# Nanobody mutations against a bulb-type lectin domain protein

The target is the bulb-type lectin domain-containing protein from *Schizopora paradoxa*.

Target sequence: MSEFKFSYFSIPAGDETAFGFPNGVKVYFQKDGNFVAYKPGGVAVAATASNSEGADLTLIFQEDGNLVVYSHGKALWASDTGGVAKGADLVIKDSSPYMQIVGKDGKVFYTANEK

Starting nanobody, numbered sequentially: QVQLVESGGGLVQAGGSLRLSCAASGRDVSRYDMGWFRQAPGKEREIVGAISRYLNATYYADSVRGRVTISRDYAQNTVYLQMNSLKPEDTAVYYCAAARARPYSFEFFEENVDYWGQGTQVTVSS

Predicted complex (target, then binder):
């Protein structure tokens, strides 16, 4: 089991893999606003279910611990963990649970939906 | 063209620590994701970990998670691998690797590596 940890990131929606793992798991921030992990063969295994309508969607994991989909500065979806998860990491793994917001003390503030 | 030169390998007892260094030189070296692979005798080369140029992220293979730290010094163009609590299973040739960074993506696979170092031997005795 391998993982990425982020204290902050900002990525645009697109067709390219945002984060890839050697076992073939790939994570995308899609043009429809969803943030999805796939196994090889295009099998969705986890998602934020953050589908949003807007131009130029950007996914930001903020330093306040909130994970937010923006269009031109307007928040369209959020994990709603801002403040309470301040200082937490976004943890993305190649196995379940695939996407979590986790405090430095190990407290889990958010887990993406799994299929 | 980028050149990578590893140093810091050697013999260490189990439970010990070692810091590997990778001095990078060449055109645009600061624009690369950097990482470490290792190859034990008779085994496939495997990733140890990597550091993203643009996404403020580090990656660690599960086999070393919690025991290693990757850091990077842009002034010296050097990437470090600090290894603690070493086990005999960590015995391998360790290779520094560089892959051209993309601003919104972090994938660090052997097939994506543009430049390799020559390797440095780490031997962990019991």

All structures and binding effects here come from computation rather than experiment.

## CDR2 and CDR3

Is the interaction with the target likely to be reinforced by the binder mutations L55M, A57V and T58S?

Yes, it is predicted to be reinforced, and this variant becomes the running best. In CDR2, L55 rests only on target F19, whereas M55 also reaches target F6 and I11. V57 adds target F4 to alanine's contact with F6, while binder position 58 stays peripheral. Fuller coverage of this hydrophobic patch plausibly helps, though no single mutation can be credited.

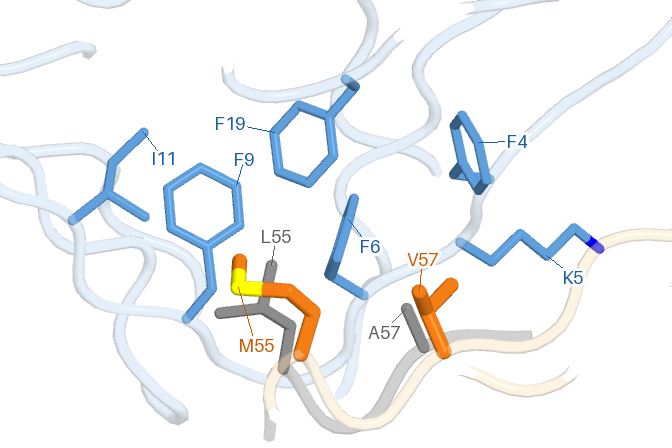
L55M and A57V near target F4, F6, I11 and F19, with old side chains gray, new ones orange and target residues blue. These views use one predicted model apiece and draw its polar contacts as dashes; some don't hold up in repeat predictions, and the text doesn't count them.

Do Y59H, S105N and F109M leave the nanobody binding the target better or worse than the running best?

Much worse, by prediction, with no reliable bound arrangement. Beforehand, Y59 in CDR2 hydrogen-bonds to target S2. In CDR3, S105 bonds to the backbone of target T17, and F109 covers target G20, F21 and P22. Disturbing any of these could be responsible.

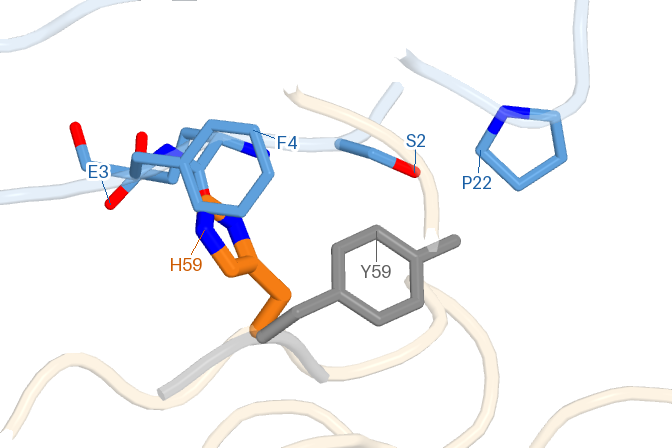
Y59H overlaid on the earlier pose, near target S2, F4 and P22.

Is the Y104V variant worse at binding than the running best?

Yes, it is predicted to be far worse, and its placement is uncertain. The binder's Y104 ring, in CDR3, lies against target I11 and P12. Valine is hydrophobic but probably too short to cover them.

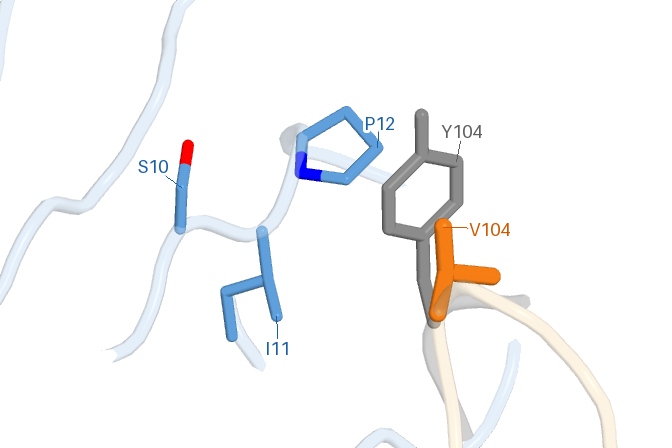
Y104V beside target S10, I11 and P12.

## CDR1 and the far end of CDR3

Are V29S and F109L likely to strengthen binding?

Yes, the predicted gain is large, and both join the running best. Binder position 29, in CDR1, has no lasting target contact before or after. L109 keeps phenylalanine's contact with target P22 but gives up G20 and F21, while binder R102 gains a hydrogen bond to the backbone of target T17. A smaller side chain might let CDR3 settle better, but the contacts do not clearly explain the gain, and neither mutation is tested alone.

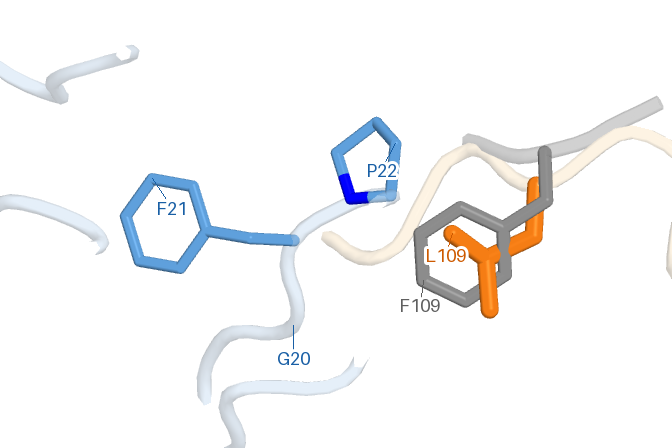
F109L beside target G20, F21 and P22.

## The middle of CDR3 and its CDR2 partners

Is Y104T likely to reinforce the interaction?

No, the prediction has it severely undermined, without a dependable pose. Like valine, threonine is small and branched, and it probably cannot replace the broad face that binder Y104 offers target I11 and P12.

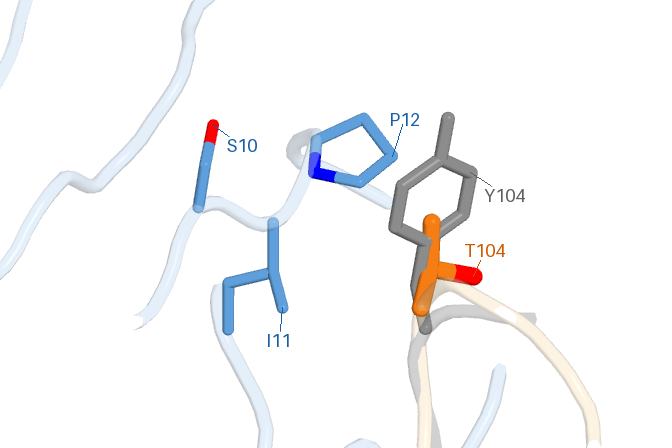
Y104T beside target S10, I11 and P12.

Compared with the running best, does the variant with Y59F, R102E and S105H bind the target better or worse?

Far worse in the model, which finds no convincing complex. F59 lacks the hydroxyl that likely bonds to target S2. R102E replaces a salt bridge to target E16 with potential repulsion, and H105 adds bulk where serine fits against target T17 and A18. Their effects cannot be separated.

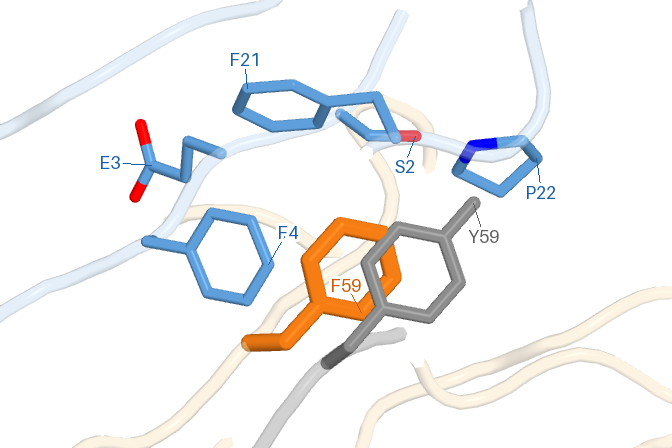
Y59F near target S2, F4, F21 and P22.

Does the F106T variant bind worse than the running best?

Yes, computed binding is much worse, and no clear pose emerges. Binder F106 leans on target F4 while its backbone hydrogen-bonds to those of target A18 and G20. Threonine could make the same backbone bonds, so the ring's packing may be what holds this segment in place.

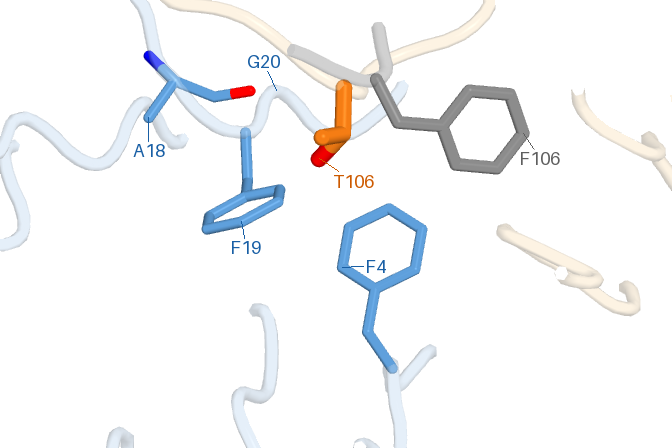
F106T overlaid on the earlier pose, near target F4, A18 and G20.

Is pairing R102K with F106I likely to strengthen binding?

No, it is expected to weaken it sharply, leaving the new contacts unknown. Lysine keeps the charge but may not bridge target E16 and T17 as arginine does. Isoleucine stays hydrophobic but offers target F4 no ring. Either loss could matter.

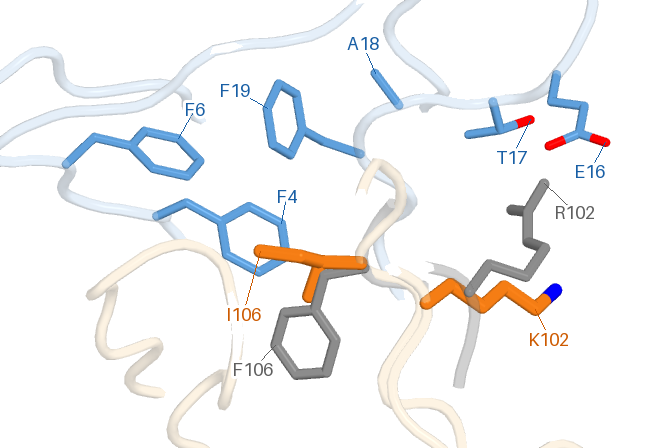
F106I and R102K near target F4, E16, T17 and A18.

Are M55L and S105N likely to reinforce the hold on the target?

No, they are predicted to undermine it badly, and the nanobody cannot be placed reliably. In the running best, M55 touches target F6, F9, I11 and F19, a spread that branched leucine may not match. Asparagine may also crowd serine's spot beside target T17 and A18.

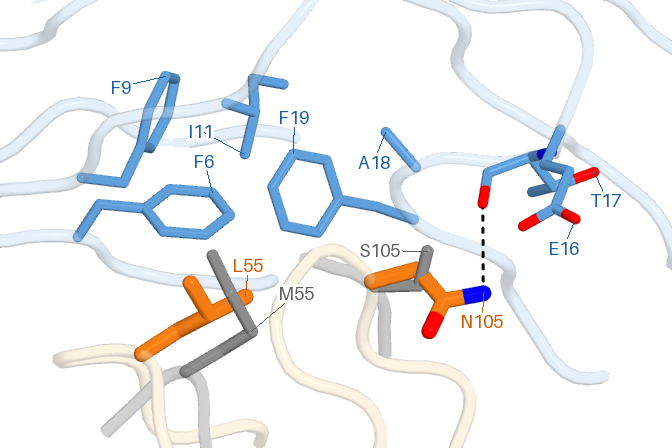
M55L and S105N near target F6, F9, I11, T17, A18 and F19.

With Y59W, R102K and Y104A, does the nanobody bind the target better or worse than the running best?

Worse, by a wide computed margin, with no trustworthy pose. Tryptophan enlarges the ring beside target S2, F4 and P22, and lysine shortens the reach toward target E16. Alanine removes the ring covering target I11 and P12. That removal might suffice, judging by Y104V and Y104T.

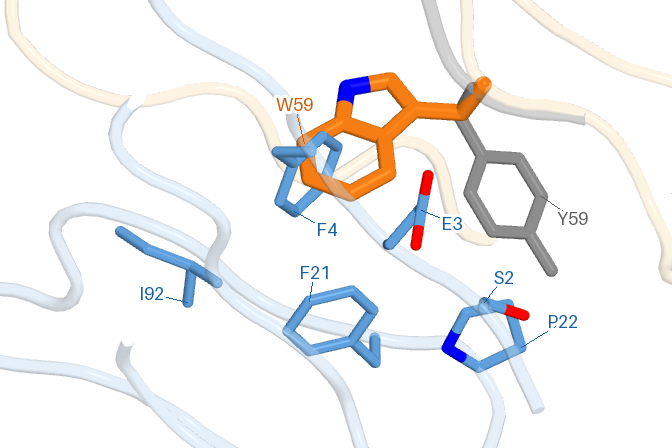
Y59W overlaid on the earlier pose, near target S2, F4, P22 and I92.

Is the variant with R102L, S105G and L109Y worse at binding than the running best?

Yes, modelled binding is far worse, and the complex is unresolved. L102 and G105 lack the polar side chains that engage target E16 and T17, and glycine may loosen the loop. Y109 also puts a bulky ring back where leucine meets target P22.

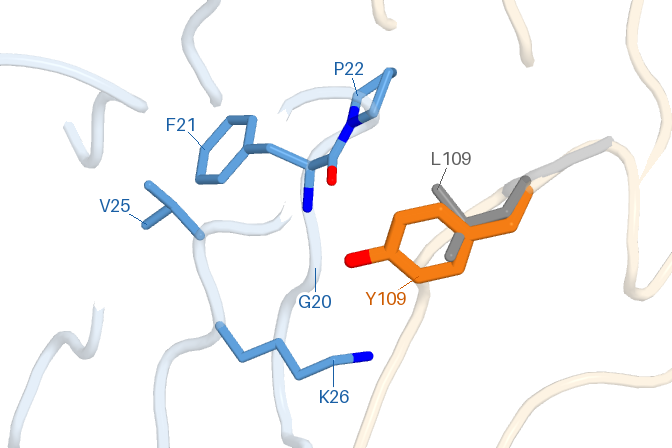
L109Y overlaid on the earlier pose, near target G20, F21, P22 and K26.

Is Y104F likely to strengthen binding?

Yes, stronger binding is predicted, and F104 enters the running best. Phenylalanine rests on target I11 and P12 just as tyrosine does, so these contacts do not explain the gain. One inference is that this nonpolar patch suits a ring, which valine and threonine lack, and has little use for a hydroxyl.

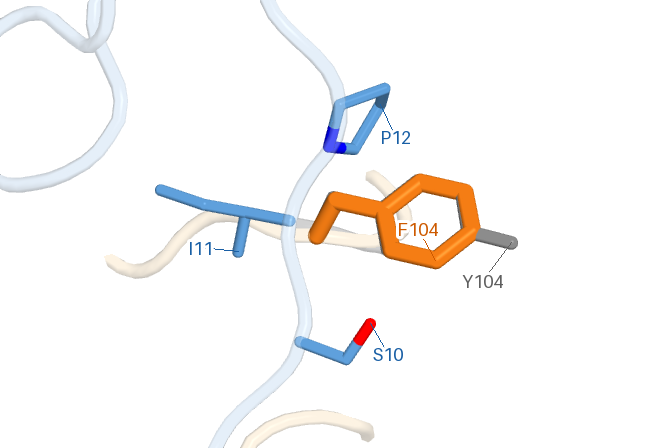
Y104F beside target S10, I11 and P12.

Is the interaction likely to be reinforced by Y59R, R102H and F104Y?

No, it is computed to be greatly undermined, with no settled pose. Arginine brings charge where binder Y59 meets target F4, F21 and P22. Histidine may not reach the backbone of target T17, now R102's only partner. F104Y also undoes the previous gain.

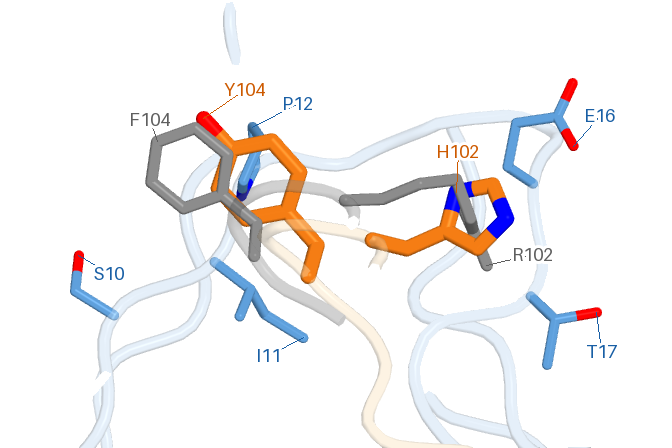
F104Y and R102H overlaid on the earlier pose, near target I11, P12, E16 and T17.

Does F106D leave the nanobody binding the target better or worse than the running best?

Much worse, according to the prediction, which yields no credible placement. Aspartate removes the ring against target F4 and would put a charge in nonpolar surroundings. Together with F106T, this suggests that backbone bonds alone cannot secure binder position 106.

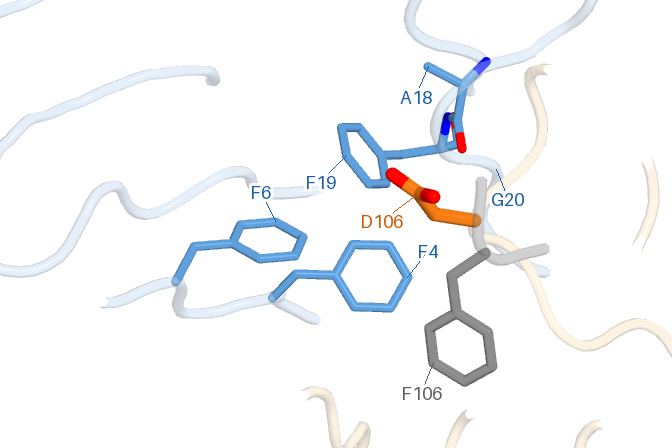
F106D overlaid on the earlier pose, near target F4, F6, A18 and G20.

## CDR2 and the target's hydrophobic strands

Is the variant with M55L and F104Y worse at binding than the running best?

Yes, it is predicted to be far worse, although it keeps a defined pose. Y104 still covers target I11 and P12, but L55 touches only target F19, losing methionine's contacts with F6 and F9. Binder R102 also loses its bond to target T17. The drop exceeds the earlier gain from Y104F, suggesting that methionine's reach matters too.

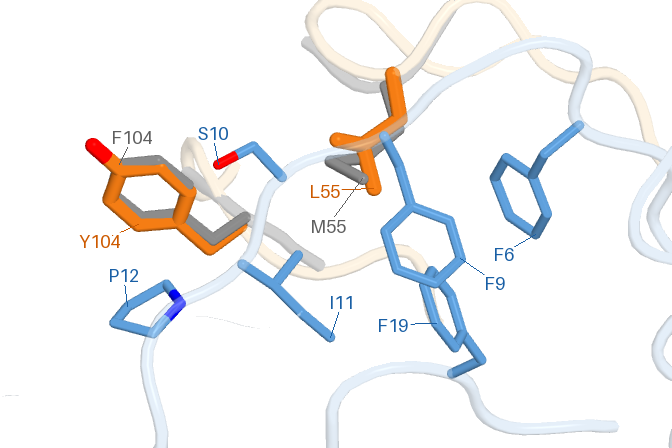
F104Y and M55L near target F6, F9, I11, P12 and F19.

Are V57Q, S58N and S105V likely to strengthen binding?

No, a large weakening is expected, and the bound arrangement is uncertain. Glutamine puts a polar amide where valine meets target F4 and F6. Binder S58 only grazes target E3 and F4, so its role is less clear. V105 may be too bulky for serine's place against target A18.

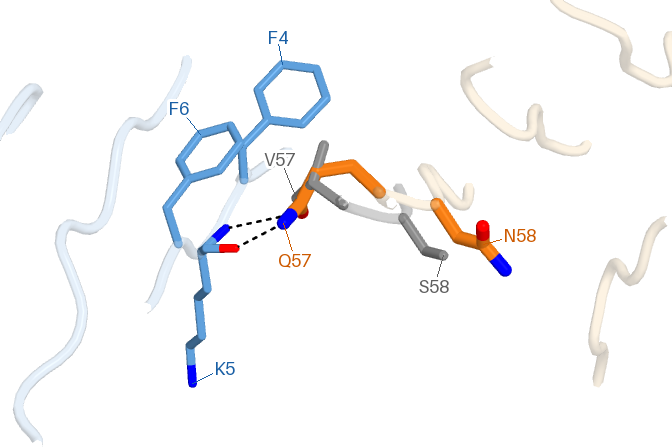
V57Q and S58N beside target F4, K5 and F6.

## The whole interface

The best design overall carries V29S, L55M, A57V, T58S, Y104F and F109L. It is predicted to bind far better than the starting nanobody, with a confidently modelled interface.

Final sequence: QVQLVESGGGLVQAGGSLRLSCAASGRDSSRYDMGWFRQAPGKEREIVGAISRYMNVSYYADSVRGRVTISRDYAQNTVYLQMNSLKPEDTAVYYCAAARARPFSFEFLEENVDYWGQGTQVTVSS

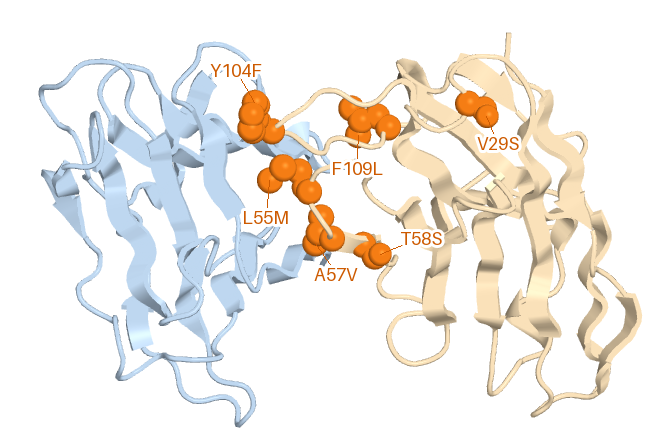
The final complex, with the target pale blue, the binder pale orange and side chains that differ from the start as orange spheres.

The predictions favor hydrophobic coverage of the target's N-terminal strands. The clearest evidence is for rings in CDR3: phenylalanine at binder position 104, against target I11 and P12, and at 106, against target F4, where the backbone also pairs with target A18 and G20.

Evidence from combined mutations favors flexible M55 and compact V57 on the target's phenylalanine patch, and L109 on target P22. It also supports keeping binder Y59 for its packing and bond to target S2, R102 for its reach to target T17, and a small serine at 105, although none of these is tested alone.

The predictions disfavor small or charged replacements for the CDR3 rings. They also caution against assuming that similar side chains, such as leucine and methionine at binder position 55, are interchangeable.